The target is a NusA-like transcription termination signal-binding factor from a Thermoplasmata archaeon, and the sequence used may represent just one domain. Its site spans a helix, the loop leading into it and a neighbouring strand, where nonpolar side chains lie beside charged groups and accessible backbone.

Target sequence: MSELKLDLQAIETIALFERFTRVPATDYIETGRAVYFVVPAGSMRKLKDNRGLERLSQKMGKTVRMVEIRDQPEAFLKSLFWQYGVEEATVEETPDGLVGRVRVSPLRKGRAIGKGGENLKALRVLAKRHAGIVSIHLE

The starting design is a minibinder of 89 residues: MKFDFDEKDYKELEEIREFYKENKKKLSPELKRTFFRLVMIQIFQMNHERFDKEIYKRYGVKDSSELGEYLLENPEEVKKFAKENLGGN

In silico complex, binder last:
Amino acid sequence: MSELKLDLQAIETIALFERFTRVPATDYIETGRAVYFVVPAGSMRKLKDNRGLERLSQKMGKTVRMVEIRDQPEAFLKSLFWQYGVEEATVEETPDGLVGRVRVSPLRKGRAIGKGGENLKALRVLAKRHAGIVSIHLE
Amino acid sequence: MKFDFDEKDYKELEEIREFYKENKKKLSPELKRTFFRLVMIQIFQMNHERFDKEIYKRYGVKDSSELGEYLLENPEEVKKFAKENLGGN
């Protein structure tokens, strides 16, 4: 089930996030420009300010983002794309597995995809790992 | 501790144990706490995955999301579930 390999880098990265934010992340994925931490539901409301995230972002040289875990695949898909202005997210069961369809703010779609598609690829990994979603169509 | 592991689960646990043996001197107390928390999450997922079909039928749910919702809505069942199915993690 879990695809996160527990190696020294993973433990150090998650511990660093926890130290700076006091949020116990359970997973992460790193791209060239961003690091996503999977966190318990409600974690964003519990943060008093963004200083921990900003300090961690400066230390890592990357944008640090949180993705709140959700029990329902559609809700998790919305969590993955919330900072790109998610307008609609649906999940359809197909013979090949769960397929997600996401519409985001048109002005933010390019950022959601990322250079060479790397951001979308990372979000697809998290969607498969935590919600069983085998593909995402970004509209 | 009551865990029902298959051969794949034992291999994953052994990999985690070997990692710990090789790296324990490199793990500060803070990193050990994070590491042990993550290990327990993975064991819970392994154990939960092994119970999924049988436990889901017992509680009348389809998956882990519905089981989680059931336990949240029935708080007195949480301690009983943990004792009977997870060995009191």
């Amino acid at each position: 089930m879990s695809e996160l390999k527990l190696d020294l880098q993973a433990i150090e990265t998650i511990a660093l996030f926890e130290r700076f934010t006091r949020v116990p992340a359970t997973d992460y994925i790193e791209t060239g420009r961003a690091v996503y931490f999977v966190v318990p539901a409600g974690s964003m409301r519990k943060l008093k300010d963004n200083r921990g995230l900003e300090r961690l972002s400066q230390k890592m040289g990357k944008t640090v983002r949180m993705v709140e875990i959700r029990d329902q695949p559609e809700a998790f898909l919305k969590s993955l794309f919330w900072q790109y202005g998610v307008e609609e997210a649906t999940v359809e069961e197909t013979p090949d597995g769960l397929v997600g369809r996401v519409r985001v703010s048109p002005l933010r779609k390019g950022r959601a995809i990322g250079k060479g598609g790397e951001n979308l690829k990372a979000l697809r990994v998290l969607a498969k790992r935590h919600a069983g979603i085998v593909s995402i169509h970004l509209e | 501790m009551k865990f029902d592991f298959d051969e794949k689960d034992y291999k994953e646990l052994e990999e985690i144990r070997e990692f710990y043996k090789e790296n324990k001197k490199k793990l500060s107390p803070e990193l050990k706490r994070t590491f042990f928390r993550l290990v327990m999450i993975q064991i819970f997922q392994m154990n939960h995955e092994r119970f999924d079909k049988e436990i889901y039928k017992r509680y009348g749910v389809k998956d882990s999301s519905e089981l989680g919702e059931y336990l949240l809505e029935n708080p007195e069942e949480v301690k009983k579930f943990a004792k009977e199915n997870l060995g009191g993690n």

All structures and binding outcomes here are computed, and none has been tested by experiment.

The binder engages mainly through its second helix, which lies across the target's Leu6, Ile11, Ile14 and Thr26 and meets its charged Glu18 and Arg19. Each step makes one substitution in the current lead, the best design so far, and is judged against it.

The first step is L38R. The binder's Leu38, in the second helix, rests against the target's Leu6, Ile14 and Thr26. In the prediction, variant L38R behaves as a severely compromised binder. No reliable docking arrangement emerges, so there are no new contacts to read. Arginine probably pays heavily for bringing a long, charged side chain into a largely nonpolar patch.

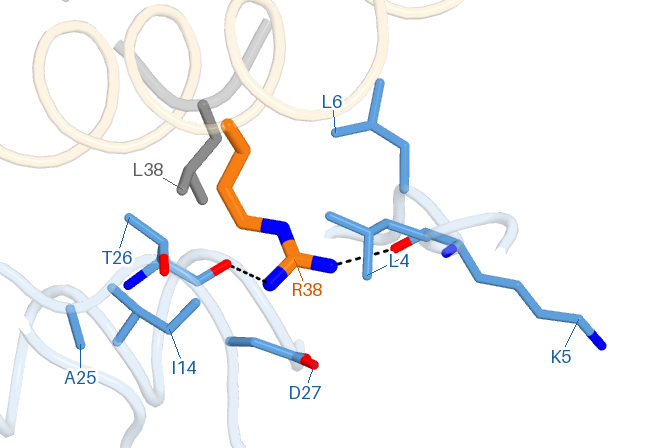
The L38R substitution near the target's Leu6, Ile14 and Thr26, with the old side chain gray, the new one orange and target residues blue. Only one of the repeated predictions is pictured each time, with dashes for its possible hydrogen bonds; only those that persist from model to model count as bonds in the text.

R37K alters the adjacent position. The binder's Arg37 forms a salt bridge with the target's Glu18, hydrogen-bonds to the backbone of Pro24 and Ala25, and leans on Pro24. The likely effect of R37K is that binding gets weaker. The binder's placement becomes uncertain. Lysine keeps the positive charge, but its amine presumably cannot bridge a carboxylate and a stretch of backbone as arginine's broad guanidinium group does.

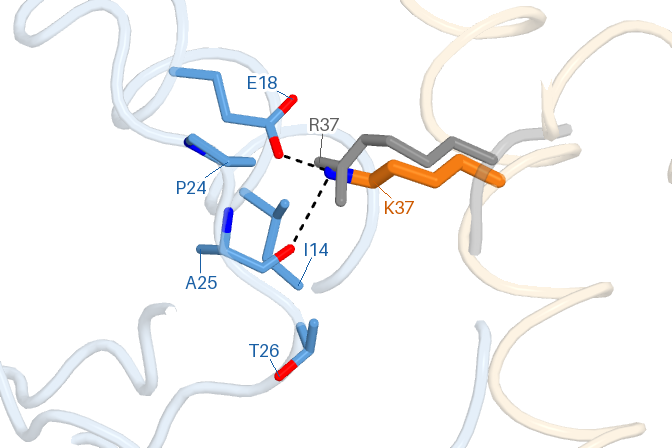
R37K beside the target's Glu18, Pro24 and Ala25.

T34Y replaces the binder's Thr34, which sits against Ile11, Ile14 and Ala15 on the target helix and hydrogen-bonds to Glu18. Carrying T34Y, the binder forms a predicted interaction far weaker than that of the current lead. The complex cannot be modelled with confidence. Tyrosine also has a hydroxyl, but holds it at the end of a large ring that is probably too bulky where the helices approach closely.

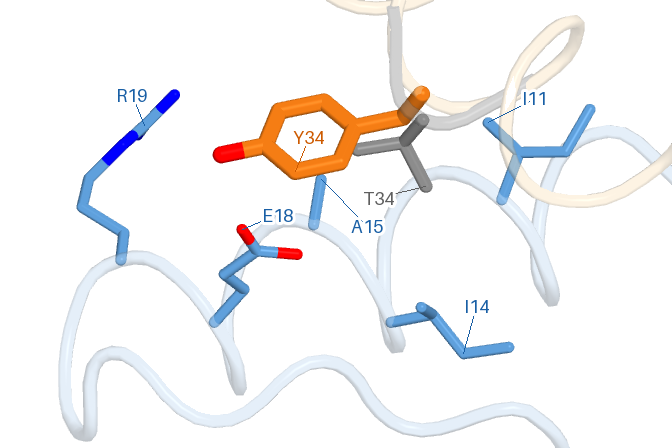
T34Y facing the target's Ile11, Ile14, Ala15 and Glu18.

Consider R50K, in a binder loop beyond the second helix, where Arg50 has no persistent contact with the target. Relative to the current lead, the predicted affinity is raised. Lys50 makes no persistent contact either, so the interface does not explain the gain. R50K is carried forward.

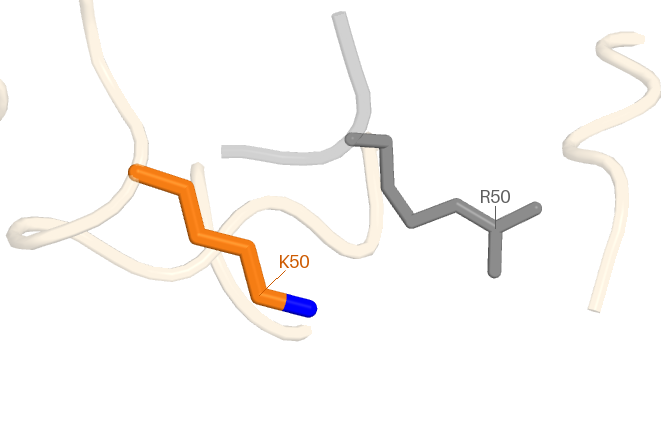
R50K, with the old binder laid onto the new pose and no target residue close enough to be drawn.

L31E changes the binder's Leu31, which touches the target's Ile11 and Glu12 from early in the second helix. The L31E variant shows poorer predicted binding. Glu31 lies near the like charge of Glu12, and the contact with Ile11 is gone. Elsewhere, the binder's Asn23 and Leu27 reach the target's Leu8, and its Glu30 leans on Arg19. Repulsion and lost nonpolar contact may outweigh these additions, at least in this version of the binder.

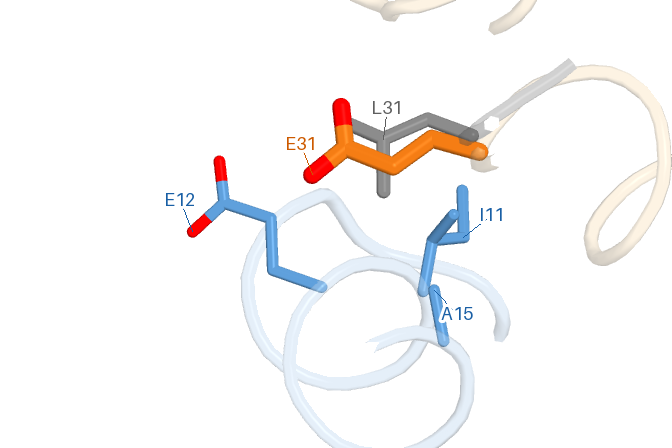
L31E near the target's Ile11, Glu12 and Ala15.

L38F puts an aromatic ring in place of the binder leucine that meets the target's Leu6, Ile14 and Thr26. Our model suggests that L38F greatly hinders recognition of the target. Phe38 touches Leu4, Leu6 and Ile14, but not Thr26. The binder's first helix gains contacts with the target's Leu6 and Leu8, while its Phe19 leaves Ile11. The hydrogen bonds from binder Thr34 to target Glu18 and from binder Arg37 to the target's Ala25 backbone are lost. The rigid ring seems to shift the whole binder, which suggests that shape matters here as well as hydrophobicity.

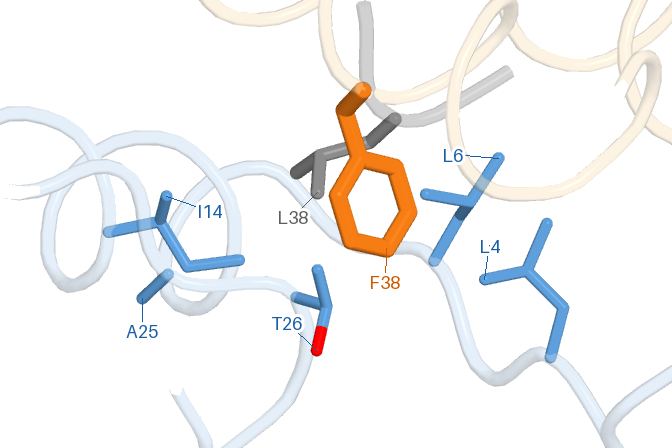
L38F among the target's Leu4, Leu6, Ile14 and Thr26.

R37H exchanges the binder arginine that links the target's Glu18 to the backbone of Pro24 and Ala25. Variant R37H behaves as a much poorer binder in the calculation. No dependable bound position is found. Histidine can donate hydrogen bonds, but it is shorter and mostly uncharged at neutral pH, so it probably lacks both the reach and the charge.

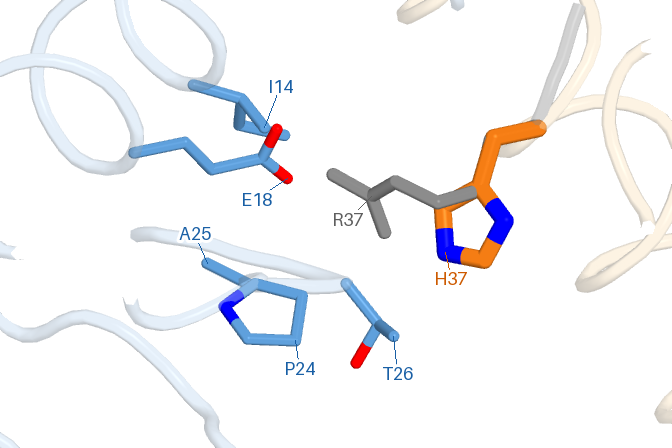
R37H beside the target's Glu18, Pro24 and Ala25.

R37A trims the same binder side chain, the partner of the target's Glu18, Pro24 and Ala25, to a methyl group. The likely effect of R37A is that binding gets far weaker. Again the docking is unresolved. Alanine suits a helix and is unlikely to clash, so the result suggests that arginine's own interactions help hold the complex together.

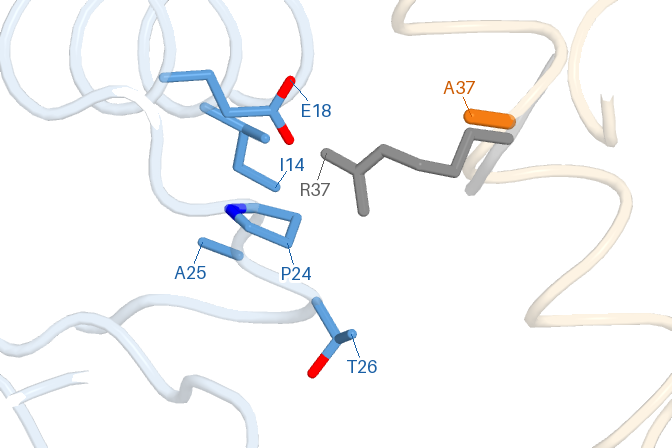
R37A with the target's Glu18, Pro24 and Ala25.

Q42L moves toward the end of the binder's second helix. In the current lead, Gln42 lies against the target's Leu4 and Leu6. Carrying Q42L, the binder is expected to interact much more weakly than the current lead. Leu42 retains only the contact with Leu6. Although the neighbouring side chains are nonpolar, the backbone here offers polar partners, and in the starting design Gln42 hydrogen-bonds to that of Leu4. Glutamine's reach and amide may therefore suit this spot better.

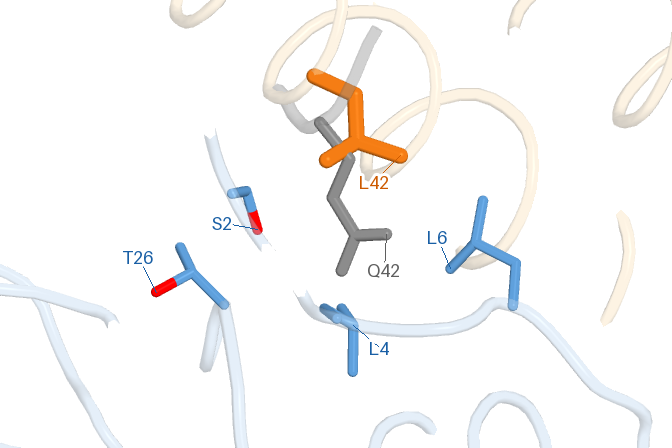
Q42L near the target's Leu4 and Leu6.

Consider F19Q, in the binder's first helix, where Phe19 covers the target's Asp7, Leu8 and Ile11. The computed affinity is neither appreciably raised nor lowered. Gln19 merely grazes the target's Lys5, Leu6 and Asp7. The ring's contacts thus appear dispensable, perhaps because the second helix provides most of the grip. The current lead keeps Phe19.

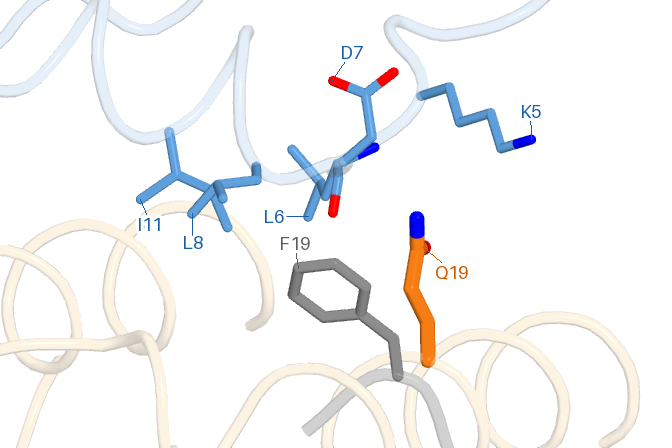
F19Q alongside the target's Lys5, Leu6, Asp7, Leu8 and Ile11.

L38M offers a thioether chain in place of the binder leucine nestled against the target's Leu6, Ile14 and Thr26. The L38M variant shows essentially unchanged predicted binding. Met38 preserves these contacts, and the binder's Ile16 also reaches the target's Leu6. Methionine is nonpolar, flexible and close to leucine in volume, so it can probably adapt to a space that suits neither arginine nor phenylalanine. Leu38 stays in the current lead.

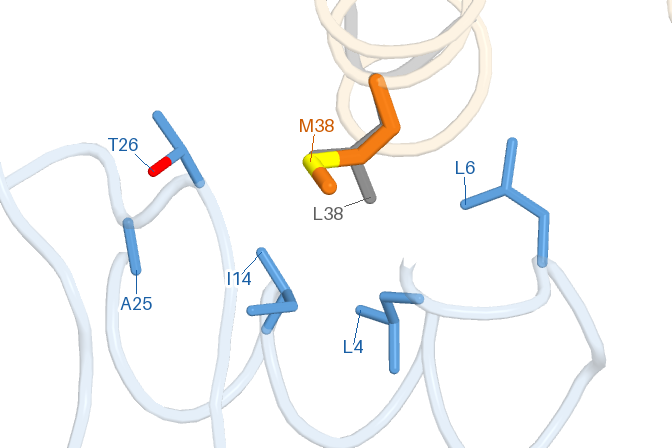
L38M against the target's Leu6, Ile14 and Thr26.

L38Q introduces an amide where the binder's leucine touches the target's Leu6, Ile14 and Thr26. Our model suggests that L38Q hinders recognition of the target. Gln38 keeps Leu6 and Ile14 and hydrogen-bonds to the backbone of Ala25, but loses Thr26. The binder's Ile16 gains the target's Leu6, while its Arg37 no longer rests against Pro24. Since the similarly shaped methionine is tolerated, polarity is the likely cost: the new hydrogen bond may not repay stripping water from the amide.

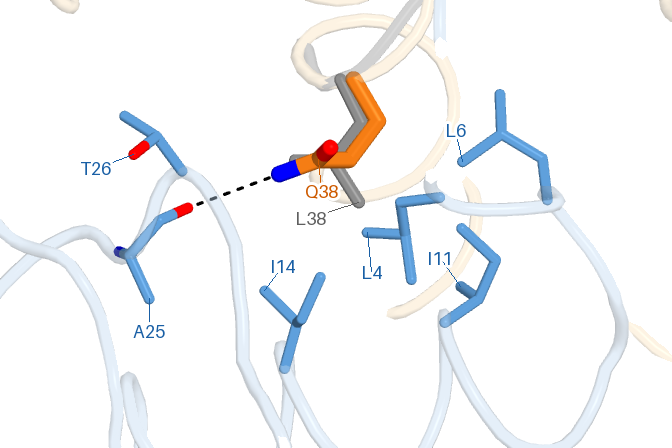
L38Q near the target's Leu6, Ile14, Ala25 and Thr26.

R37E reverses the charge of the binder residue that pairs with the target's Glu18 and bonds to the backbone of Pro24 and Ala25. Variant R37E is predicted to be a badly compromised binder. The model gives it no trustworthy placement. Glutamate would be expected to repel Glu18, and it cannot donate hydrogen bonds to backbone carbonyls.

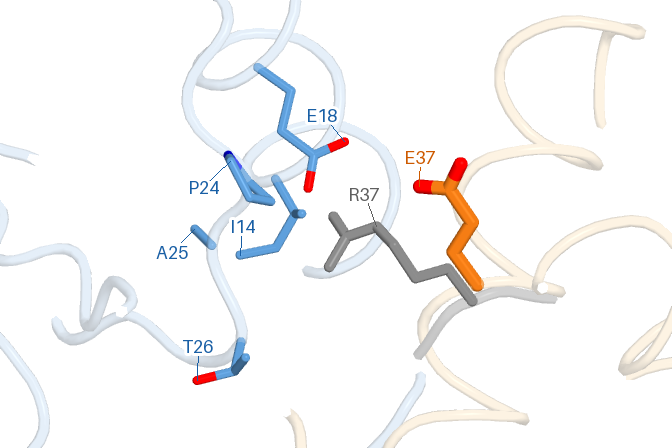
R37E opposite the target's Glu18, Pro24 and Ala25.

H48P lies in the binder loop after the second helix, where His48 forms no lasting contact with the target. The likely effect of H48P is that binding gets stronger. Pro48 also stays clear of the target, while the binder's Gln42 gives up contact with Leu6 and hydrogen-bonds to the backbone of Thr26. Proline restricts backbone motion and may steady the loop, though the contacts do not establish a cause. H48P joins R50K in the current lead.

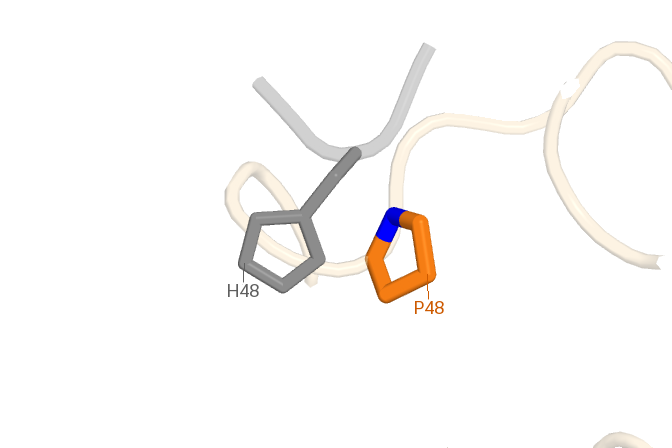
H48P, with no target residue near enough to be drawn.

E12L concerns the binder's own Glu12, in the first helix, which lies close to the like charge of the target's Glu3. Carrying E12L, the binder forms a computed interaction that roughly matches that of the current lead. Leu12 removes the pairing of like charges but finds no regular partner. Any repulsion near the target's terminus was probably mild and screened by water. The substitution is not retained.

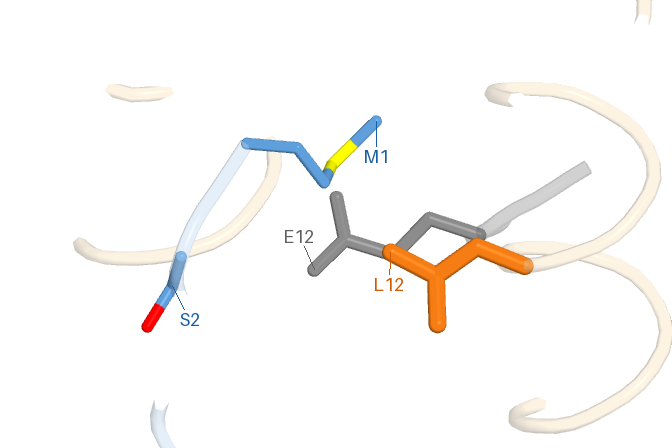
E12L near the target's Met1 and Ser2.

Consider I41V, which shortens a side chain of the binder's second helix that rests on the target's Thr26. Relative to the current lead, the modelled affinity is raised. Val41 still touches Thr26. The binder's Gln42 switches its hydrogen bond from the target's Thr26 backbone to that of Leu4, its Asn23 meets Leu8, and its Lys50 forms a salt bridge with Asp71. The smaller side chain may let the binder settle into a better fit. I41V is kept, giving I41V/H48P/R50K.

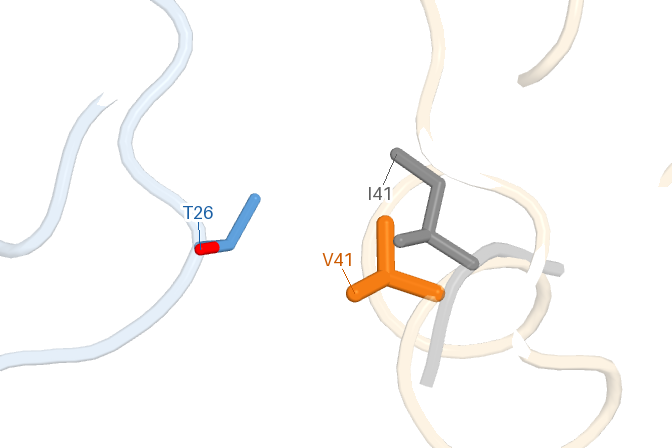
I41V against the target's Thr26.

Q42R replaces the binder glutamine that now hydrogen-bonds to the target's Leu4 backbone and touches Leu6. The Q42R variant shows poorer binding in the model. Arg42 contacts the target's Glu3 and Leu6 and forms a salt bridge with Glu3, but the backbone bond disappears, as does the contact of binder Asn23 with target Leu8. An ion pair at the edge of the site may be worth less than a well-placed amide, which leucine also lacks.

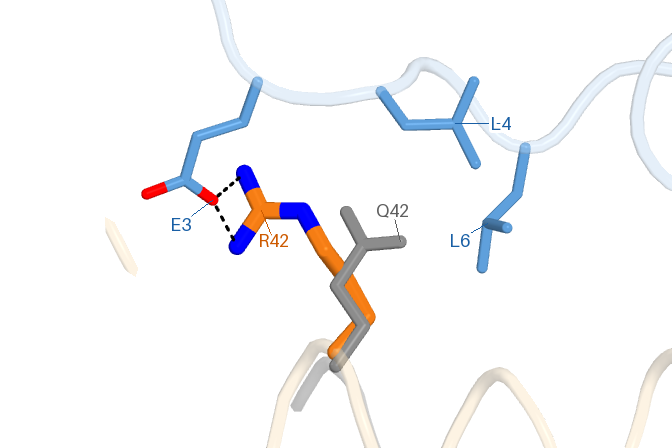
Q42R near the target's Glu3, Leu4 and Leu6.

L31E is now made in the I41V/H48P/R50K background, where the binder's Leu31 still touches the target's Ile11 and Glu12. Our model suggests that L31E has little effect on recognition of the target. Glu31 again lies near the like charge of Glu12, but now rests against that residue and Ala15. The binder's Glu30 gains contact with the target's Arg19, and its Thr34 loses Ile11. The earlier penalty therefore seems to depend on context, perhaps because this background better accommodates glutamate. Leu31 is retained.

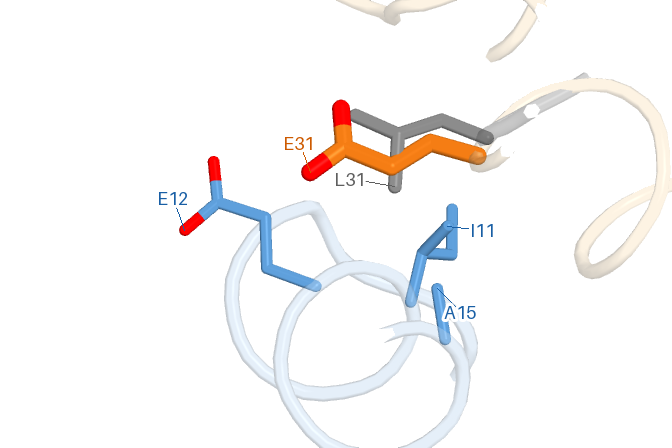
L31E in the I41V/H48P/R50K background, near the target's Ile11, Glu12 and Ala15.

The best design overall is I41V/H48P/R50K. Its interface is modelled with confidence, and it is predicted to bind far better than the starting design.

Final sequence: MKFDFDEKDYKELEEIREFYKENKKKLSPELKRTFFRLVMVQIFQMNPEKFDKEIYKRYGVKDSSELGEYLLENPEEVKKFAKENLGGN

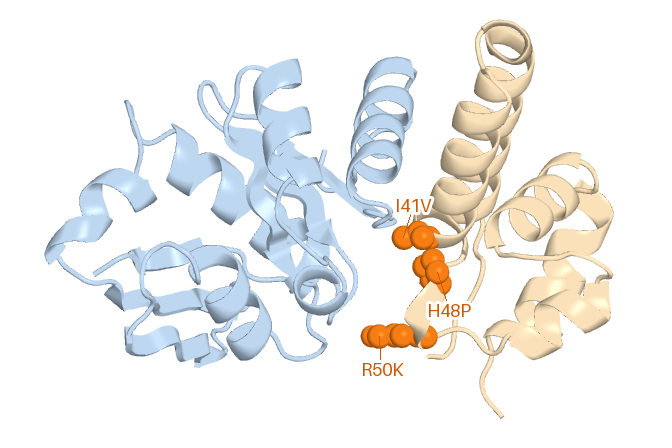
The whole final complex, with the target pale blue, the binder pale orange and the side chains that differ from the start shown as orange spheres.

The predictions favor a binder anchored by positions 34, 37, 38 and 42 of its second helix. Position 37 calls for arginine to join the target's Glu18 to the backbone of Pro24 and Ala25; lysine, histidine, alanine and glutamate all fall short. Position 38 wants a medium-sized nonpolar chain, leucine or methionine, against the target's Leu6, Ile14 and Thr26, and disfavors charge, an amide or an aromatic ring. Position 34 suits a compact threonine that bonds to the target's Glu18, and tyrosine is best avoided there. At position 42, glutamine directed at the target's backbone is preferred to leucine or arginine.

Around this core, the predictions favor valine over isoleucine at binder position 41, against the target's Thr26. They also favor Pro48 and Lys50 in the binder's loop, although neither gain is explained by a direct contact at the step where it appears. Binder positions 12 and 19 tolerate the substitutions tried, and leucine is the safer choice at 31, where glutamate near the target's Glu12 is at best neutral. An added salt bridge or hydrogen bond is not expected to help when it comes at the expense of the core's fit.